Designing a minibinder against a SipL SPOCS domain protein

The target is a SipL SPOCS domain-containing protein from Clostridia. Its site is mostly β-strand, with nonpolar side chains set among lysines and other polar residues. The binder, an 88-residue miniprotein, meets it mainly through helices 1 and 2 and the loop between them.

Target sequence: MDCRQSSCPGPPDASKQITIDHPLVIPEEKPPQECILDYFVEFKFTKTKVISTNVTVGDPPQQLQKVIVMGKAQIFVKYVGDTEEGDQPVHAAHFNVPFDALIEWPGGPPAGTPVCVCATAEHFQIDPLDERHLFKVLVVKLDVFKK

Starting binder: GEENFDEEDFEDYEEAIEMLSSAIELITENDDLNKEIVIELFVFVFDDHAEVFEELGVDIEAFEEILEKLDADEIIDKMSDLAESLRR

This is the structural model for those sequences.
């Protein structure tokens, strides 16, 4: 199963929706923005692991397993700079936004079982708040697949 | 905020502090985690940002031994103190 990410294979074995809510700030070393041209996000995972809890859920009762997920959203923003020269140069800003999650998996596999995690941006919007502050909404679906 | 365009500048204190703070929130929101899992989550954070923690003089192995002696609430408090100290 390919764990790489822009679209996830079929139905997952477990999933969770998270929101990544950090504001983005264009650094002082770059020109302030006049116009946002384009943006995209890529997801990198740094840790994934199945863990057991001491909880049972459901009927019949099943042990509640969870999946630890840690990673980062790598956000790229392309914009027109507002410079004193008025030449409107195109600039880029890159942001690494860390995230983590615990994904519930009732009746999941034993702790330590290899899994694949896939991230899909279900909603991603960047709007300027002012010349350097960007409002971001990023809603991510994390899908887990047993290897 | 971010200093510049170069990706390599983002493996610094801000990324480590953010991940540590996020782990604290995650543990607080999930009250069914046993102490071993709480410690493992923080060990994952330490592993991802080992250079930052070593630069600050944190002996990760010694820290883990201390956490083993604490209950979960004490661990959360201690990790919150660490996160705050990194911001300074």
């Amino acid at each position: 199963m390919d764990c790489r990410q822009s679209s996830c294979p079929g139905p997952p074995d477990a999933s969770k929706q998270i929101t990544i809510d950090h504001p983005l700030v264009i650094p002082e070393e770059k020109p302030p923005q006049e116009c946002i041209l384009d943006y995209f996000v890529e997801f990198k995972f740094t840790k994934t692991k199945v863990i057991s809890t001491n909880v049972t859920v459901g009927d019949p009762p099943q042990q509640l397993q969870k999946v630890i997920v840690m990673g980062k959203a790598q956000i790229f923003v392309k914009y027109v700079g507002d410079t004193e020269e008025g030449d409107q140069p195109v600039h880029a800003a890159h942001f690494n936004v860390p995230f983590d999650a615990l994904i519930e998996w009732p009746g999941g596999p034993p702790a330590g079982t290899p899994v694949c995690v896939c991230a899909t941006a279900e909603h991603f919007q960047i709007d300027p708040l002012d010349e350097r502050h960007l409002f971001k909404v990023l809603v991510v679906k994390l899908d887990v697949f047993k290897k | 905020g971010e200093e510049n365009f170069d990706e390599e500048d983002f493996e610094d204190y801000e990324e480590a502090i953010e991940m540590l703070s996020s782990a604290i929130e995650l543990i607080t929101e999930n009250d069914d985690l046993n102490k071993e899992i709480v410690i493992e989550l923080f060990v994952f954070v330490f592993d991802d940002h080992a250079e930052v923690f070593e630069e600050l003089g944190v002996d990760i192995e010694a820290f883990e031994e201390i956490l083993e002696k604490l209950d979960a609430d004490e661990i959360i408090d201690k990790m919150s103190d660490l996160a705050e100290s990194l911001r300074r």

Every structure here comes from a model, and every binding effect is predicted from the modelled interface rather than measured. All swaps are in the binder. Each mutant is made from, and compared with, the current lead, the best design up to that point.

1. Problem: What does E3I+L26N+V45I do to the starting design? Solution: It ranks lower, with no reliable pose. Binder Leu26 in helix 1 rested against target Asp100, Ala101 and Leu102, and Val45 in helix 2 against target Met70, while loop residue Glu3 had no lasting contact. Polar asparagine may suit the Leu26 site poorly, but the swaps cannot be separated.

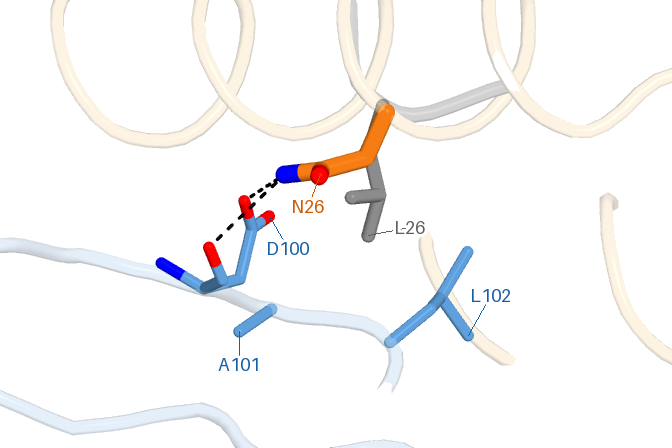
L26N beside target Asp100, Ala101 and Leu102, with the old side chain gray, the new one orange and target residues blue. Throughout, dashed lines are the polar contacts of just the one model drawn; the discussion ignores those that don't recur across predictions.

2. Problem: How does I37N, in helix 2, fare? Solution: It is predicted to boost binding greatly and becomes the current lead. Asparagine keeps isoleucine's contact with target Ile51 and adds a hydrogen bond to the backbone of target Ser52, which isoleucine's side chain cannot make. That bond probably explains the gain, which comes even though binder Glu15 loses its salt bridge to target Lys72.

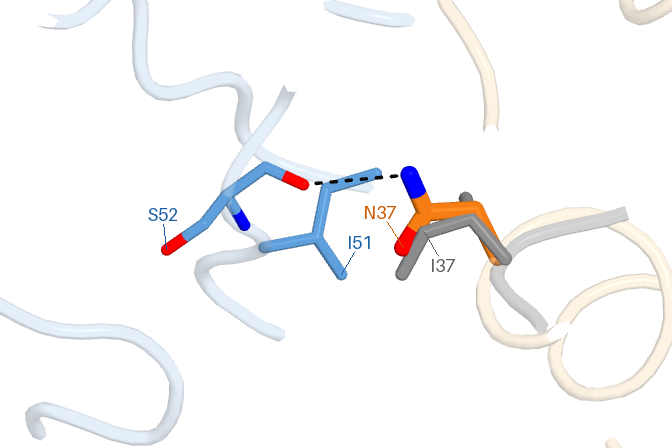
I37N with target Ile51 and Ser52.

3. Problem: What follows from E15V+D32L+L41I? Solution: The mutant ranks far lower and cannot be placed with confidence. Binder Glu15 in helix 1 touched target Pro98, and Leu41 in helix 2 met target Ile68 and Met70. Loop residue Asp32 formed a salt bridge with target Lys66. Leucine cannot replace that charge, though any of the swaps could contribute.

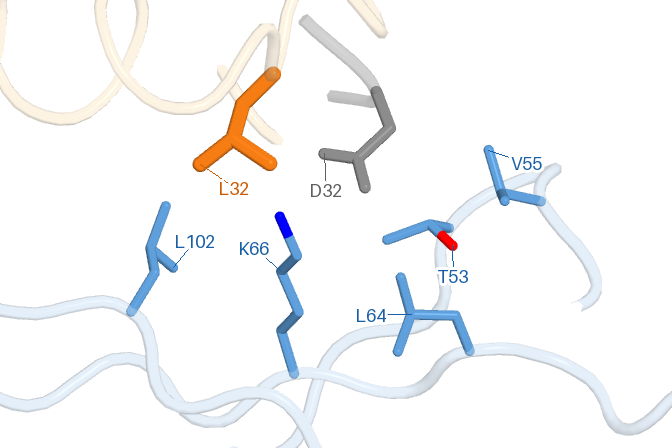
D32L, overlaid on the earlier pose, near target Val55 and Lys66.

4. Problem: What is the effect of E11D+D32S+D47N? Solution: The predicted effect is strongly negative, and the pose is uncertain. Binder Glu11, in a loop, only grazed target Asn96. Asp32 and helix 2 residue Asp47 paired with target Lys66 and Lys47, respectively. Neutralizing both acids is a plausible cause.

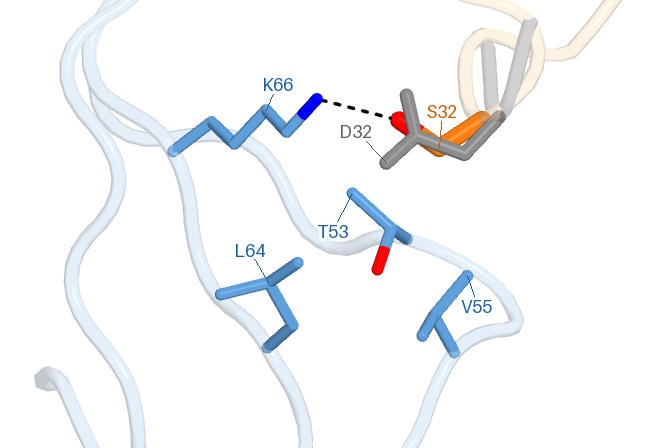
D32S near target Val55 and Lys66.

5. Problem: How does D48Q, in helix 2, compare? Solution: It is predicted to diminish binding sharply. Glutamine keeps aspartate's hydrogen bond to target Thr46 but loses both the packing and the salt bridge with target Lys47. The hydrogen bond alone seems insufficient.

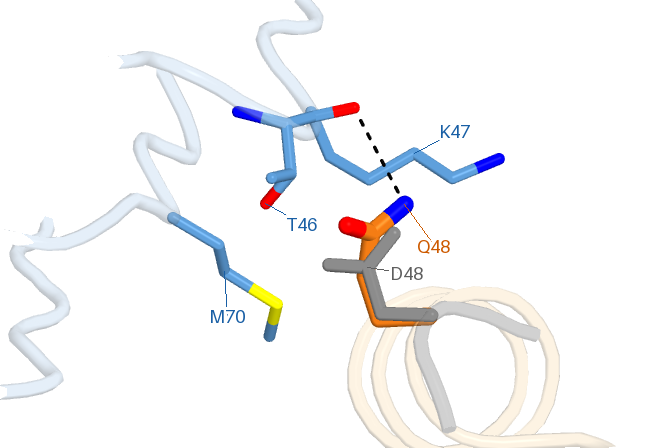
D48Q with target Thr46 and Lys47.

6. Problem: Where does N30D+H49Y+S80A rank? Solution: It ranks higher, and all three swaps pass into the current lead. At binder loop position 30, a hydrogen bond to target Lys66 becomes a salt bridge, while contact with target Leu102 remains. Tyr49 in helix 2 just brushes target Pro98, and Ala80 in helix 4 has no lasting contact. Binder Asp32 now lies against target Leu64 and Lys66, and the Glu15 bridge to target Lys72 returns. The added charge is a likely contributor, but it is not tested alone.

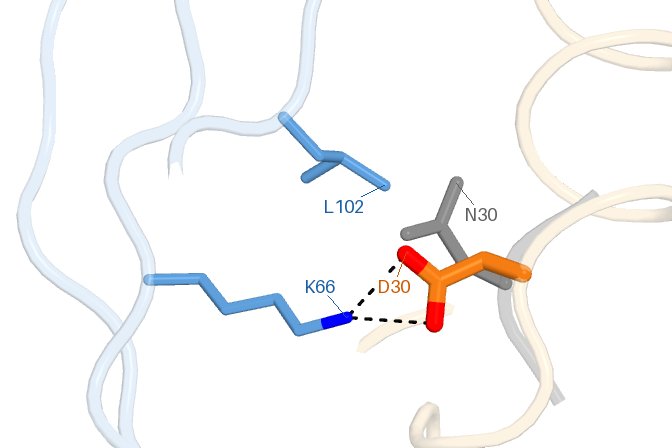
N30D with target Lys66 and Leu102.

7. Problem: What happens with E2D, in the N-terminal loop? Solution: The ranking is essentially unchanged, so the current lead stays. Neither acid makes lasting contact with the target, and the charge is conserved.

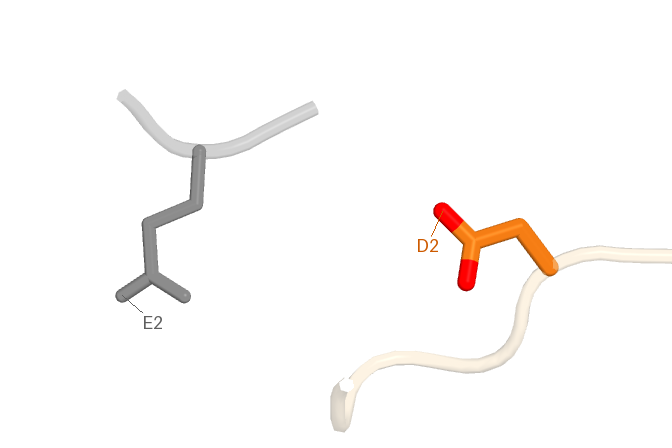
E2D, with the old binder overlaid on the new pose and no target residue close enough to draw.

8. Problem: What comes of F5L+E18I+D48Q? Solution: The predicted effect is negative. In helix 1, Ile18 still touches target His22 and Pro98 but lacks glutamate's hydrogen bond to His22. Binder Gln48 loses the bonds to target Thr46 and Lys47, while loop position 5 has no steady contact either way. D48Q may be enough to explain the drop, so the cost of E18I is unknown.

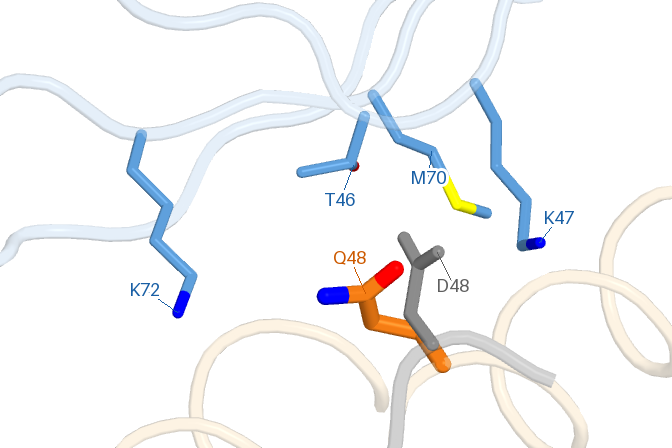
D48Q near target Thr46, Lys47 and Lys72.

9. Problem: What does M19L do in helix 1? Solution: It ranks much lower. Methionine lay along target Pro98, Phe99 and Asp100, whereas leucine meets target Met70 and the pose shifts. Binder Ala23 loses its backbone hydrogen bond to target Asp100, and binder Leu41 leaves target Leu102. Methionine's flexible, unbranched chain may fit where branched leucine cannot.

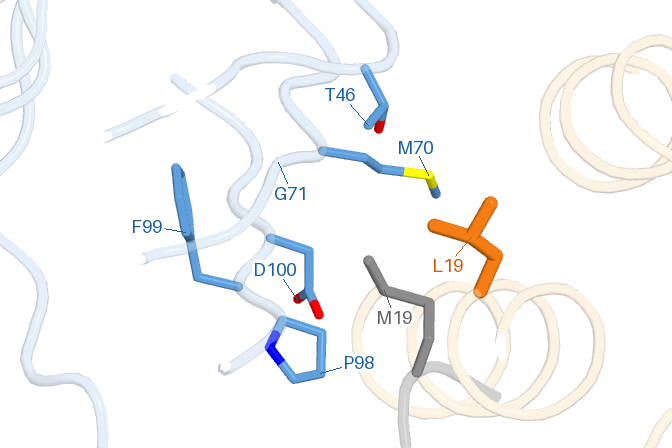
M19L among target Met70, Pro98, Phe99 and Asp100.

10. Problem: How does N4L+S22K+D48N perform? Solution: This mutant is predicted to diminish binding greatly. In helix 1, Ser22 hydrogen-bonded to target Asp100, which Lys22 hardly touches despite its opposite charge. Binder Asn48 keeps the bond to target Thr46 but cannot form a salt bridge with target Lys47. Loop position 4 makes no steady contact. Either lost interaction could matter.

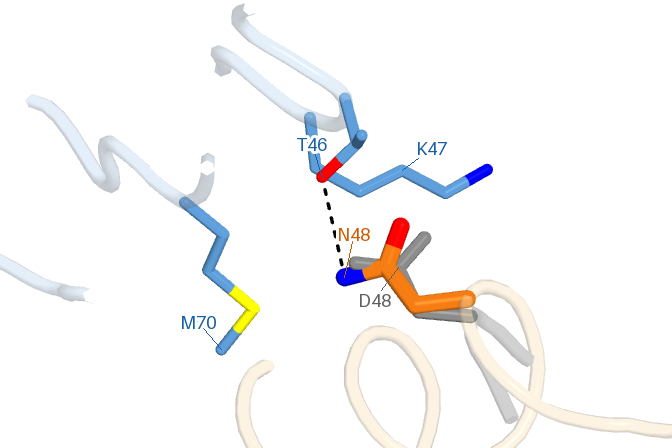
D48N with target Thr46 and Lys47.

11. Problem: What results from F10Q+M19D+L26Y? Solution: It ranks far lower, with no dependable pose. Binder Phe10, in a loop, has no lasting contact in the current lead, but Met19 and Leu26 cover the target strand from Pro98 to Leu102. Aspartate could be repelled by target Asp100, and tyrosine could be too bulky, though neither idea is tested separately.

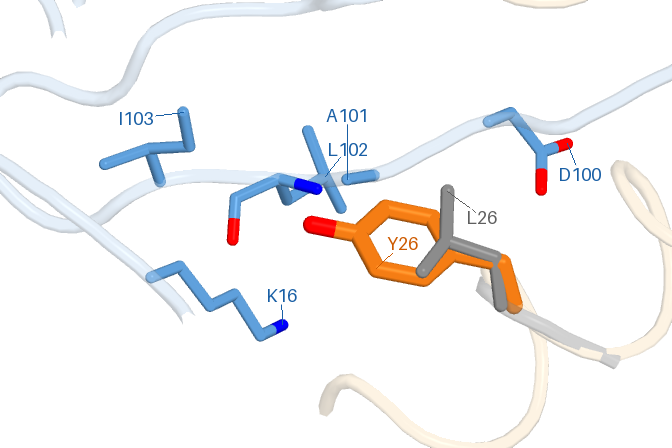
L26Y, overlaid on the earlier pose, near target Asp100, Ala101 and Leu102.

12. Problem: How does L26F+F44M+D48M compare? Solution: Its predicted effect is strongly negative. Binder Phe26 keeps leucine's partners, and Met44 in helix 2 keeps phenylalanine's: target Lys47, Lys49, Ile68 and Met70. Binder Met48 reaches further, to target Met70, Gly71 and Lys72, but gives up the hydrogen bond to Thr46 and the salt bridge to Lys47. Broader packing may not repay those losses, although the other swaps could share the blame.

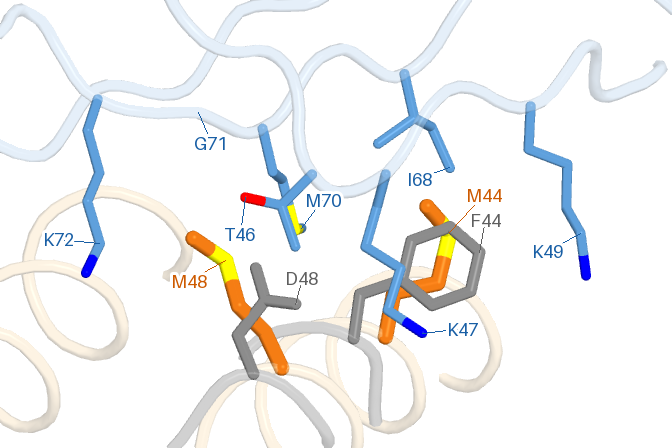
F44M+D48M among target Thr46, Lys47, Lys49, Ile68 and Met70.

13. Problem: What does D48Q do by itself now that the current lead carries N30D+H49Y+S80A? Solution: It ranks lower, though less steeply than in mutant 5. Again the hydrogen bond to target Thr46 survives and the salt bridge to target Lys47 disappears, supporting a role for the negative charge.

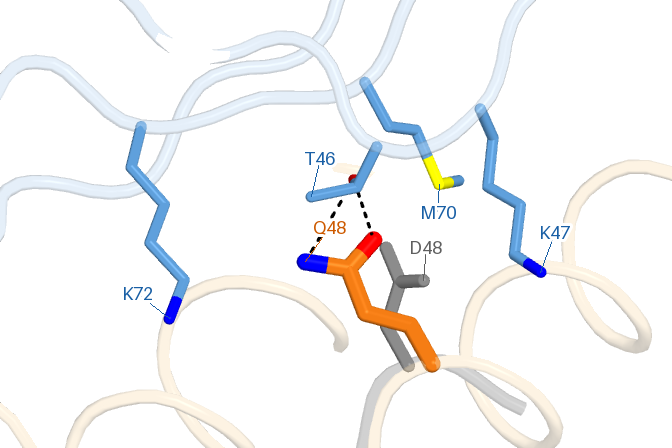
D48Q beside target Thr46, Lys47 and Met70.

14. Problem: What is the outcome of F44I? Solution: It is predicted to diminish binding. Isoleucine retains target Lys47, Ile68 and Met70 but no longer reaches Lys49. Nearby, binder Leu41 loses target Ile68, and binder Asp47 loses its salt bridge to target Lys47. The broad ring probably fills this patch better and helps seat helix 2.

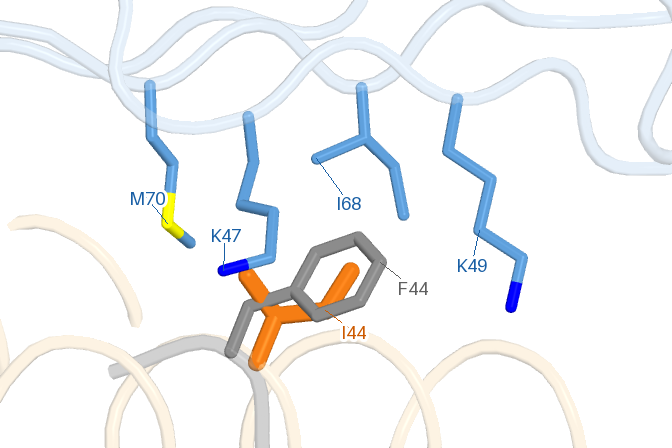
F44I with target Lys47, Lys49, Ile68 and Met70.

15. Problem: Where does E14Q, in helix 1, rank? Solution: It comes out about level and is not kept. Neither side chain has a steady target partner, so this charge appears dispensable.

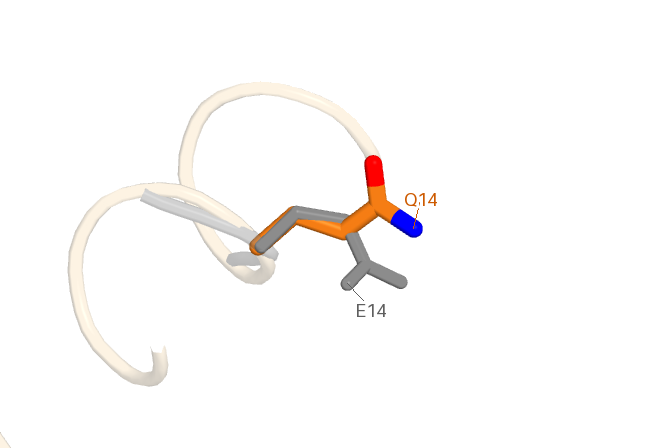
E14Q, with no target residue close enough to draw.

16. Problem: What does D32E do in the connecting loop? Solution: The predicted effect is neutral, and Asp32 stays. Glutamate preserves the salt bridge to target Lys66 and the packing against target Val55 and Leu64. It also avoids aspartate's close approach to the like-charged target Glu104, with no evident benefit.

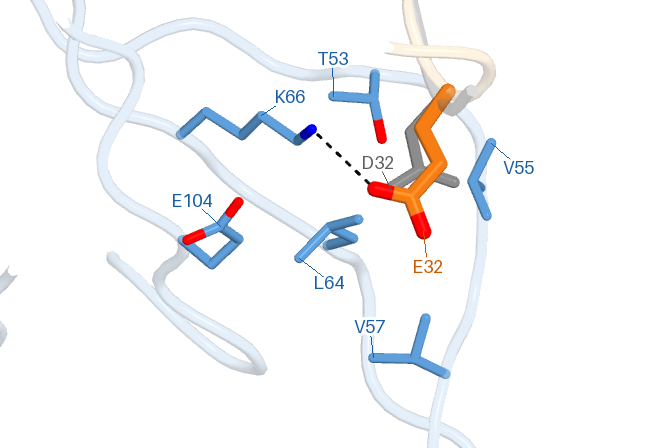
D32E with target Val55, Leu64, Lys66 and Glu104.

17. Problem: How does L41K, in helix 2, fare? Solution: It ranks far lower, and no trustworthy pose emerges. Leucine nestled against target Ile68, Met70 and Leu102. Burying a charge among these nonpolar side chains is probably costly.

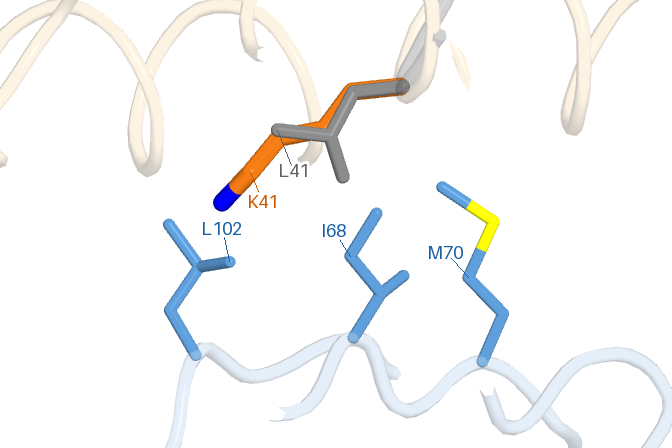
L41K, overlaid on the earlier pose, near target Ile68, Met70 and Leu102.

The best design overall is mutant 6, which carries N30D+I37N+H49Y+S80A. It ranks far higher than the start, and its interface is modelled with confidence.

Final binder: GEENFDEEDFEDYEEAIEMLSSAIELITEDDDLNKENVIELFVFVFDDYAEVFEELGVDIEAFEEILEKLDADEIIDKMADLAESLRR

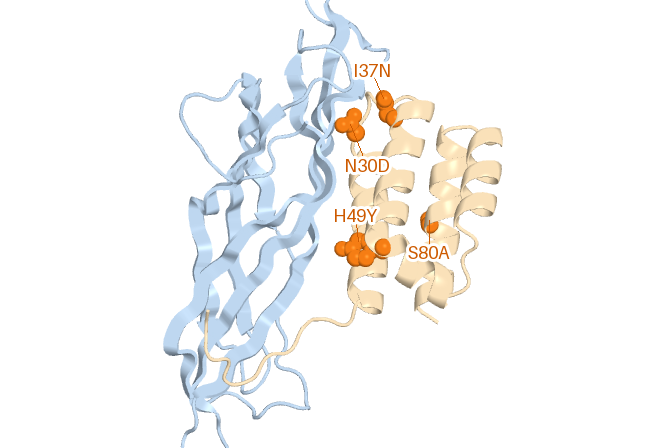
The final complex, with the target pale blue, the binder pale orange and side chains that differ from the start as orange spheres.

What does this target want? The predictions favor a nonpolar center: binder Leu41 and aromatic Phe44 over target Ile68 and Met70, and flexible Met19 along target Pro98 to Asp100. Leu26 and the hydrogen-bonding Glu18 and Ser22 also line the site, though they are only changed alongside other residues.

Around that center, the predictions favor well-placed polar groups. Binder Asn37 bonds to the backbone of target Ser52, and Asp48 pairs with target Lys47. Acids at binder positions 30 and 32 face target Lys66, with either aspartate or glutamate serving at 32. The modelled results argue against neutralizing Asp48, putting lysine at 41, or replacing Met19 with leucine or Phe44 with isoleucine. Conservative swaps away from the target, as at binder positions 2 and 14, are predicted to change little.